The starting design is an antibody Fv that lies across a helix and the adjoining loop of its target, a GNAT family acetyltransferase from Flavobacteriales. All structures and binding effects described here come from computation, and none has been measured in a laboratory.

Target sequence: MPQLIELGNKADMLEQLSIIQQLYPDYTLEIYGDLLDKMIPHNYKQLIVVENGITMGLAGFWIGTKLWCGKYLEMDNVVVHEDFRSKGIGSIMTNYLNQKAIDENCNMIALDAYTTNFGAQKFYMNHGFVPKGFHFVKYLK

Starting design: VH: EVQLVESGGGLVKPGGSLKLSCAASGFKFREYRMSWVRQSPEKRLEWVAEVGALSDTTYYPDTLTGRFTISRDNAKNTLYLEMTSLRSEDTAMYYCASWSRDESYWGQGTLVTVSA VL: DIVMTQSPSSLAVSVGEKVTMSCRSSQSVFNENEDQDLLAWFQQKPGQSPKMLIYWASNRASGVPDRFTGSGSGTDFTLTISSVQAEDLAVYYCKQRQKGITFGGGTKLEIK

The predicted pose of the binder on its target:
Amino acid sequence: MPQLIELGNKADMLEQLSIIQQLYPDYTLEIYGDLLDKMIPHNYKQLIVVENGITMGLAGFWIGTKLWCGKYLEMDNVVVHEDFRSKGIGSIMTNYLNQKAIDENCNMIALDAYTTNFGAQKFYMNHGFVPKGFHFVKYLK
Amino acid sequence: EVQLVESGGGLVKPGGSLKLSCAASGFKFREYRMSWVRQSPEKRLEWVAEVGALSDTTYYPDTLTGRFTISRDNAKNTLYLEMTSLRSEDTAMYYCASWSRDESYWGQGTLVTVSA
Amino acid sequence: DIVMTQSPSSLAVSVGEKVTMSCRSSQSVFNENEDQDLLAWFQQKPGQSPKMLIYWASNRASGVPDRFTGSGSGTDFTLTISSVQAEDLAVYYCKQRQKGITFGGGTKLEIK
């Protein structure tokens, strides 16, 4: 039976480098750790799904407040271990964080999906998410 | 200075087994994912297996059967590749390797020859 | 799996000449999380292990001379050596890591 564990400190999050590298193949422990040092003070946390000592999925999340939505939970860095896909791990994490957002009195749960990631878009729409706006970026290099 | 030293190669008959070792030094071994890459006599490079940093999570190419098992012993700074049911097409130089964004580390390789 | 195809398989040039070699992938090697093409070039001199020259398609690894230039994006990549030196005799490989790890078949560079 898989366990769901929330990670709130750097040391525990660093132990997840292997599954993080599915999203960021070129990250070293040092690069990942340096970024975590900047993220954790701003309420970044991670959820992991673990069975038999293997992390089957990871979902980062932020709890914050913005003028337009009030208190909200944002999912970030969502990844399912490649050997455990199609086993409902994504739904387990999404449902957990949905309930977490309710328990934290959030007005909404949100995320960004890349415009080219049709699979993620379909998955989240099937879970009741609706597209609300566009994320615009400007490269400064 | 970073060193990766492979050992355990040799001549083996088809159907046989070998266990390769890679002794690592000069870097924080536990923090790096480690791979085995083989090079055929025709000089083709093929990634064979990878084990994740800080964990025992393993990855294999879709095209390989279940004949190879990668593992690591972080206390001994040693990477392993256990090969079973060896075939003639497994004849190659086997390299222990690791990559980051902008660096790669390779050993000198250990030769595995599978021949009747 | 992403198939990496290199061309030409071999070429021979004189010292000082410009060399261009190609690497094509069967699918995009662009990683949207890193916002980079996860394509590297390696040099393997005779009797040696491979050495990284280029990462992220166009960035030189530390200590790599300026004459080595990587370019391209998505599925089409090029390694250029602007003025070949005698020590550049090697086989050159491209490698992707967007989905698993695969290498091209190599381009053998010979010096006349």

Binder residues are marked HC (heavy chain) or LC (light chain) and numbered sequentially along each chain. The HC meets the helical stretch around target E15 to Q21 and reaches target H81 and E82. LC CDR1 covers target L23 to D26 and extends to target Y114, T116 and Y139. This design is the first lead.

## Trial 1: HC Y59F + LC N31Y + LC L38I

HC Y59 rests against target E82, LC N31 hydrogen-bonds to the target L23 backbone, and LC L38 touches target P25. The combination underperforms in silico. HC F59 keeps its contact and LC Y31 adds a bond to the target Q22 backbone, but LC I38 loses P25, and the salt bridge from HC R30 to target E15 disappears. The bulky tyrosine may displace neighboring residues, though no mutation is isolated.

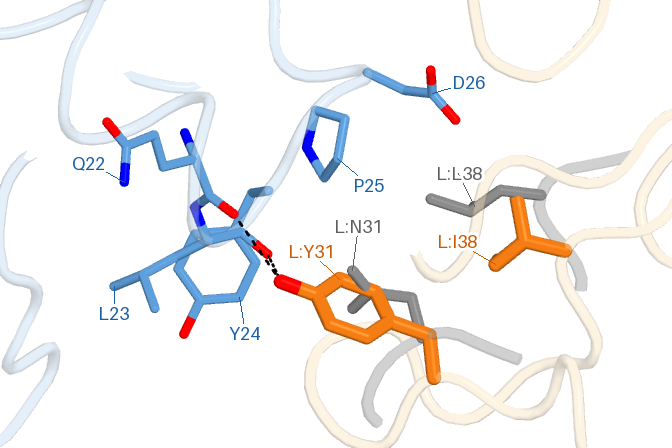
LC N31Y and L38I near target Q22 to D26, with old side chains gray, new ones orange and target residues blue. These views use one predicted model apiece and draw its polar contacts as dashes; the text follows the consensus of the predictions, so the two can differ.

## Trial 2: LC D35E

LC D35 lies against target Y139 and hydrogen-bonds to it. Lengthening this side chain leaves predicted binding essentially unchanged, and the current lead stays. Glutamate keeps the contact without the hydrogen bond, suggesting that this bond contributes little.

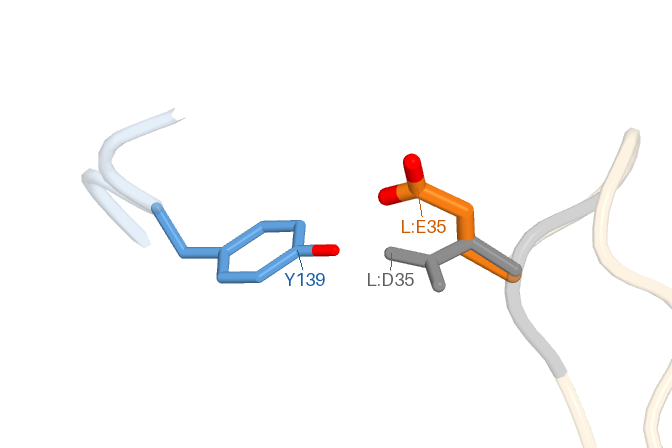
LC D35E beside target Y139.

## Trial 3: HC G52E + HC R101S + LC D35Q + LC R97F

HC G52 grazes target S18, HC R101 touches target D26, LC D35 bonds to target Y139, and LC R97 meets target P25. Together the mutations are predicted to impair binding. Each position still reaches the target, LC F97 now at D26, but HC contacts with target E15, Q21 and E82 are lost. Removing two arginines and adding a glutamate may suit this acidic surface poorly.

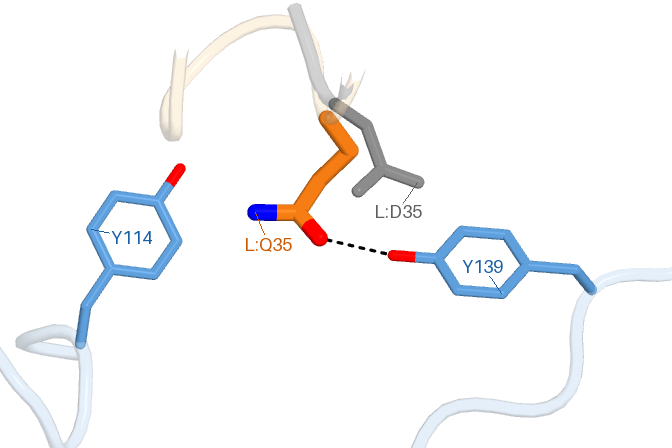
LC D35Q with target Y114 and Y139.

## Trial 4: HC E31V + HC S100Y + LC N31D

HC E31 contacts target L29, HC S100 brushes target D26 and T28, and LC N31 bonds to the target L23 backbone. This variant underperforms badly in silico, and no reliable complex emerges. One possible cause is that aspartate cannot donate a hydrogen bond to a backbone carbonyl as asparagine can. Crowding by the tyrosine is another.

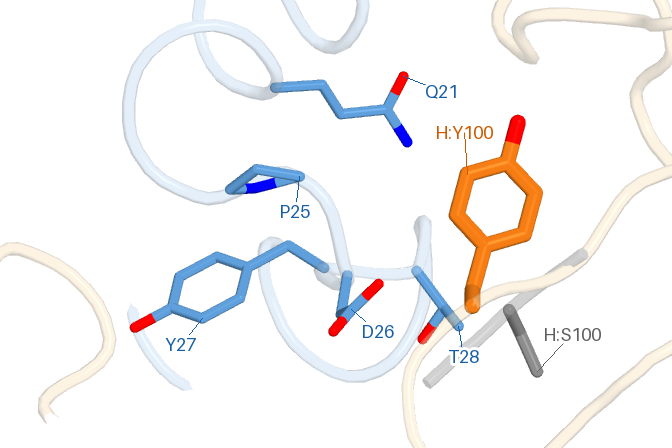
HC S100Y near target Q21 and P25 to T28.

## Trial 5: LC D35V + LC L38E + LC R97K

LC D35 engages target Y139, while LC L38 and R97 both lean on target P25. Predicted binding deteriorates sharply, and the antibody's placement becomes uncertain. A carboxylate beside nonpolar P25 and acidic D26 is a plausible liability, but the other mutations may share the blame.

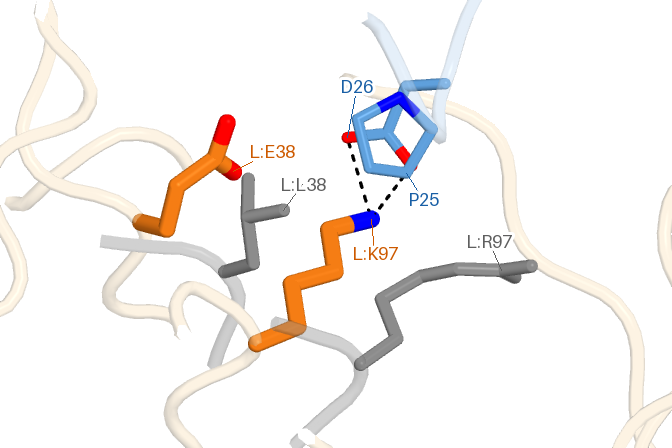
LC R97K and L38E near target P25 and D26.

## Trial 6: HC R33E + LC N33G + LC D35F

HC R33 touches target Q21 and bonds to the P25 backbone. LC N33 nestles against target L23 and Y24, bonding to the L23 backbone and to Y114, and LC D35 bonds to target Y139. The set is predicted to impair binding. HC E33 bonds to Q21 but gives up P25, LC F35 merely touches Y139, and LC G33 hardly reaches its former partners. Losing the well-connected asparagine probably contributes.

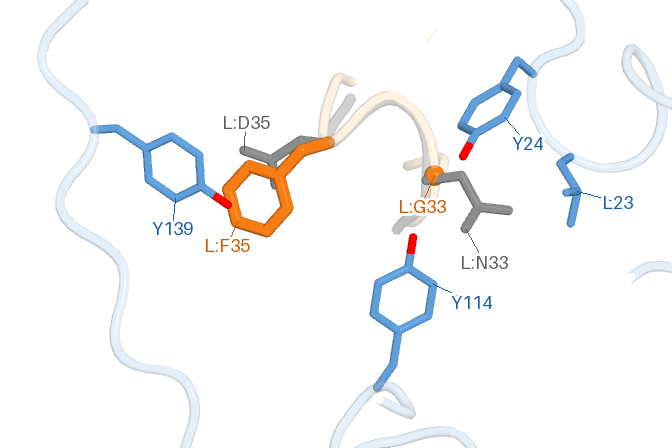
LC N33G and D35F with target L23, Y24, Y114 and Y139.

## Trial 7: LC E32Y

LC E32 lies against target Y114, bonds to it through the backbone, and also hydrogen-bonds to target T116. The tyrosine variant underperforms in silico. It keeps the Y114 interactions but only touches T116, and HC R33 slips off target Q21. The ring apparently cannot make up for the lost polar interaction.

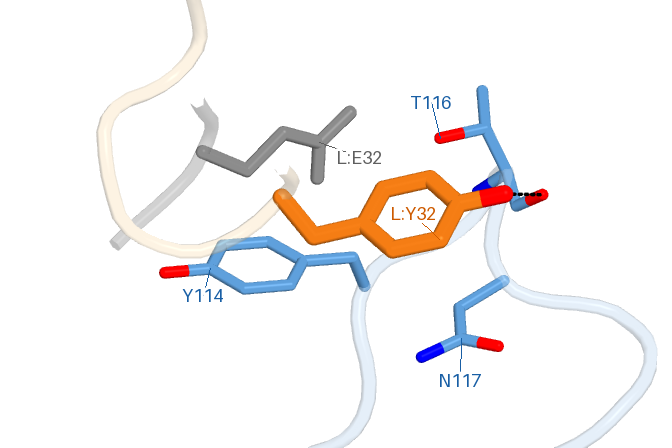
LC E32Y with target Y114, T116 and N117.

## Trial 8: LC W56H

LC W56, in CDR2, hydrogen-bonds to target D26. Histidine here is predicted to improve binding, and this variant becomes the current lead. The smaller ring also carries an NH donor and makes the same bond, so the contacts do not explain the gain.

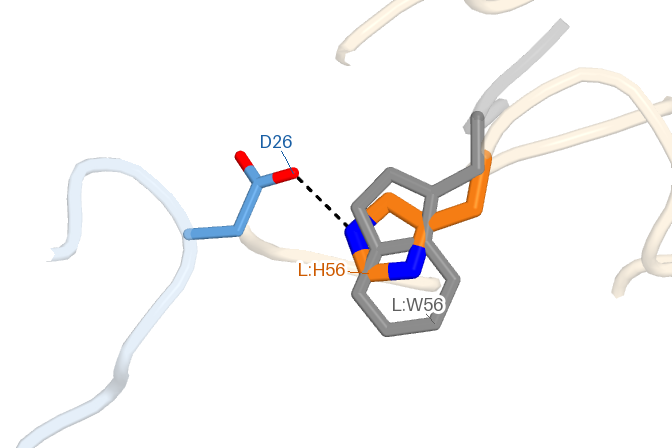
LC W56H beside target D26.

## Trial 9: HC R30Y + HC G52M + HC R101Y + LC E34N

HC R30 pairs with target E15, HC G52 skims target S18, and HC R101 contacts target D26. LC E34 runs along target Y24 to Y27 and bonds to the D26 backbone, despite their like charges. In silico, the variant falls far below the current lead. HC Y30 finds no stable partner, HC M52 only grazes target Q21, and LC N34 retains just Y24. HC Y101 reaches target I31 and new backbone bonds form elsewhere, but these apparently cannot offset the losses. Asparagine may be too short to follow the loop.

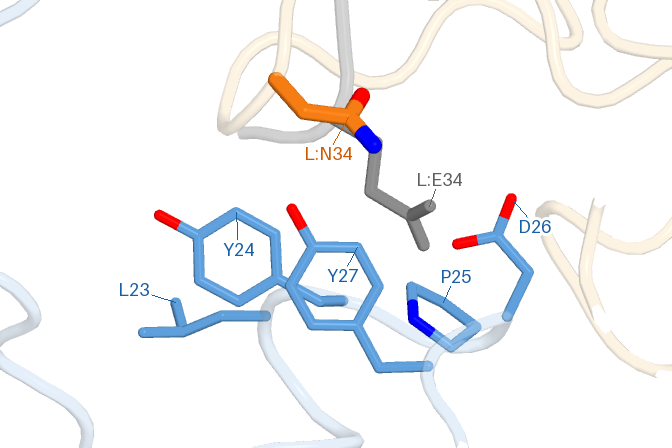
LC E34N along target L23 to Y27.

## Trial 10: LC N31R

LC N31 bonds to the backbone of target L23, at the end of a helix. Arginine alone is predicted to impair binding severely, leaving no dependable model of the complex. Since the tyrosine and aspartate variants also underperform, albeit alongside other mutations, this site seems to prefer a small, neutral side chain.

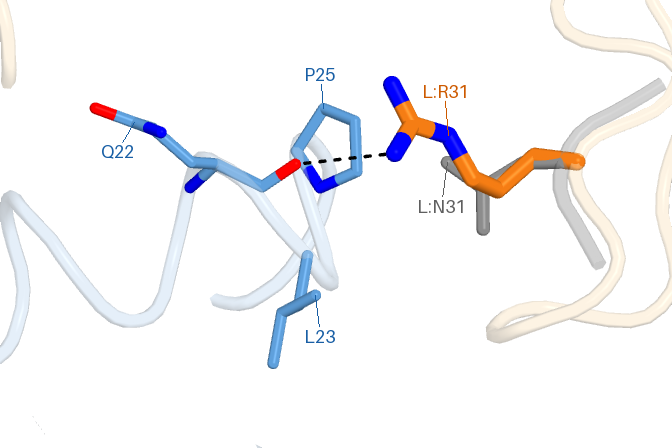
LC N31R near target Q22, L23 and P25.

## Trial 11: HC A53Q

HC A53, in CDR2, makes only glancing contact with target L17 and S18. With glutamine, the design underperforms in silico. The new side chain reaches target L17 and L29 and bonds to Q21, but HC R30 loses its salt bridge and HC Y59 its bond to target S18. HC E31 also approaches the like-charged target E30. The local gain may come at the cost of a shifted HC.

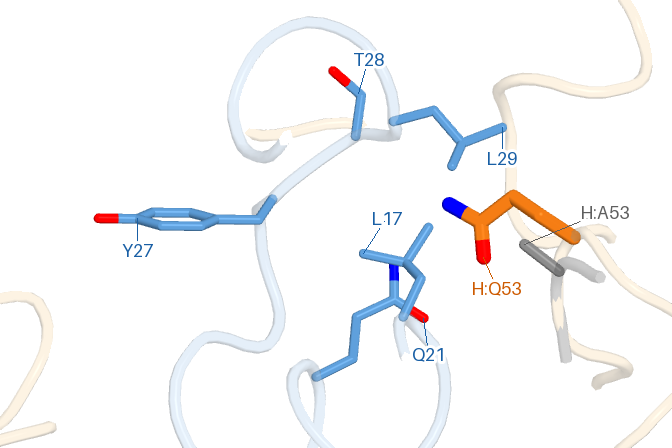
HC A53Q among target L17, Q21 and Y27 to L29.

## Trial 12: HC R33K + HC L54G + LC L38V

HC R33 engages target Q21 and P25, HC L54 touches target L17, and LC L38 touches P25. A large loss of binding is predicted, with no trustworthy docked arrangement. Every replacement is smaller, so the interface may lose too much packing at once.

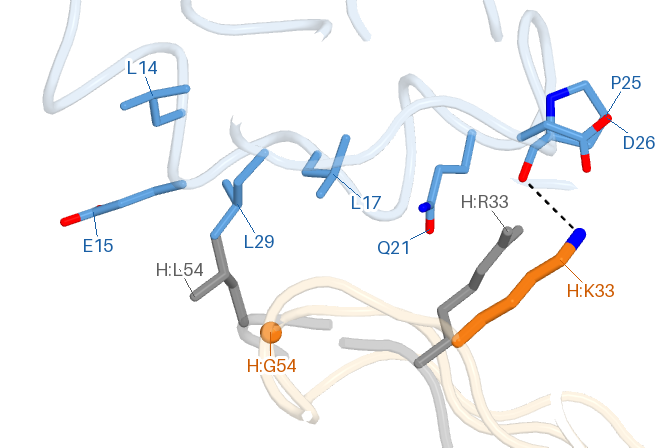
HC R33K and L54G near target L14, E15, L17, Q21, P25, D26 and L29.

## Trial 13: HC T57R + HC S100E + LC E34Q

HC T57 lightly contacts target S18 and H81, HC S100 brushes target D26 and T28, and LC E34 holds the target D26 backbone close to that residue's carboxylate. The combination outperforms the current lead in silico and replaces it. HC R57 bonds to target Q22 and forms a salt bridge with E82, while HC E100 settles against T28. LC Q34 keeps the backbone bond and adds one to the D26 side chain, trading repulsion for a donor of the same length as glutamate. Better charge matching probably outweighs the loss of the HC R30 salt bridge, though credit cannot be divided.

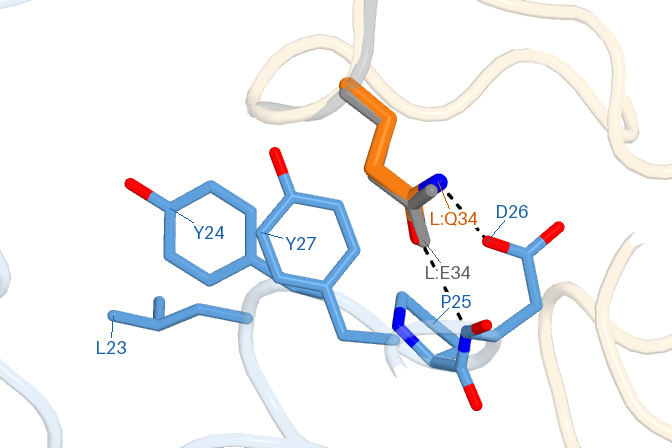
LC E34Q along target L23 to Y27.

## Trial 14: HC G52T + HC A53Q + LC H56W + LC R97H

HC G52 now has no lasting contact, HC A53 grazes target L17, LC H56 bonds to target D26, and LC R97 touches target P25. These mutations are predicted to improve binding and are carried forward. HC T52 meets target S18, HC Q53 touches L17 and bonds to Q21, and both LC H97 and the restored W56 bond to D26. HC R33 and LC N31 lose their bonds to the target backbone. HC A53Q underperformed alone, so it either depends on its new surroundings or is offset by the other mutations.

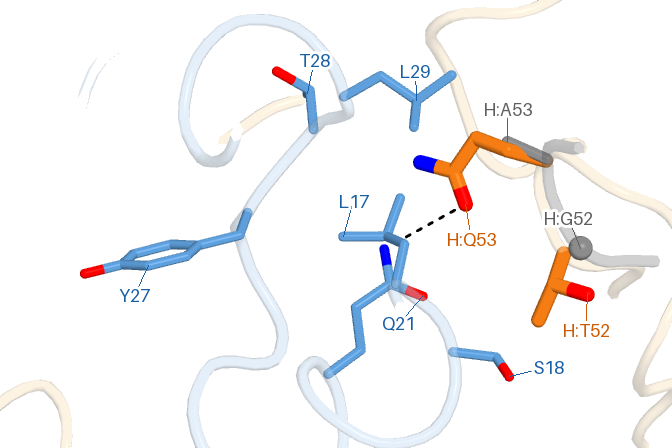
HC A53Q and G52T near target L17, S18, Q21 and Y27 to L29.

## What the target favors

The best design comes from trial 14 and far outperforms the start in silico, with a confidently modelled interface. It carries HC G52T + A53Q + T57R + S100E and LC E34Q + R97H.

Final design: VH: EVQLVESGGGLVKPGGSLKLSCAASGFKFREYRMSWVRQSPEKRLEWVAEVTQLSDRTYYPDTLTGRFTISRDNAKNTLYLEMTSLRSEDTAMYYCASWERDESYWGQGTLVTVSA VL: DIVMTQSPSSLAVSVGEKVTMSCRSSQSVFNENQDQDLLAWFQQKPGQSPKMLIYWASNRASGVPDRFTGSGSGTDFTLTISSVQAEDLAVYYCKQHQKGITFGGGTKLEIK

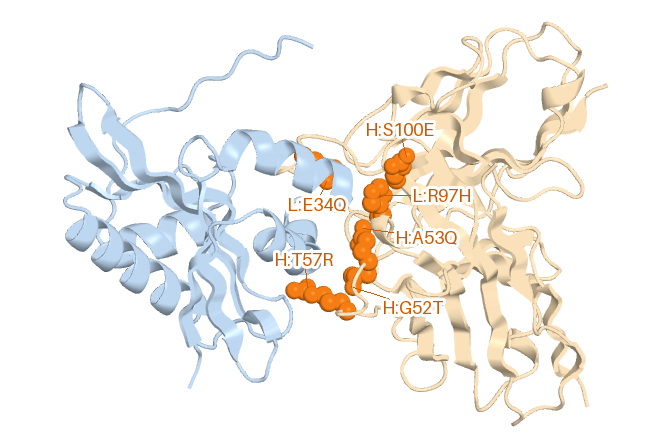
The final complex, with the target pale blue, the binder pale orange and side chains that differ from the start as orange spheres.

The predictions favor hydrogen-bond donors around target D26: glutamine at LC 34, tryptophan or histidine at LC 56, and histidine at LC 97. On the HC, they favor arginine at 57 for target Q22 and E82, with T52, Q53 and R33 along target S18 and Q21. Most of these preferences emerge only in combinations.

They also favor keeping LC N31 small and neutral, LC E32 bonded to target T116, LC N33 against target L23 and Y114, and LC L38 against target P25. LC 35 accepts either acidic residue. The changes to avoid are arginine at LC 31, tyrosine at LC 32 and, less certainly, shortening LC 34 or trimming several packing side chains together.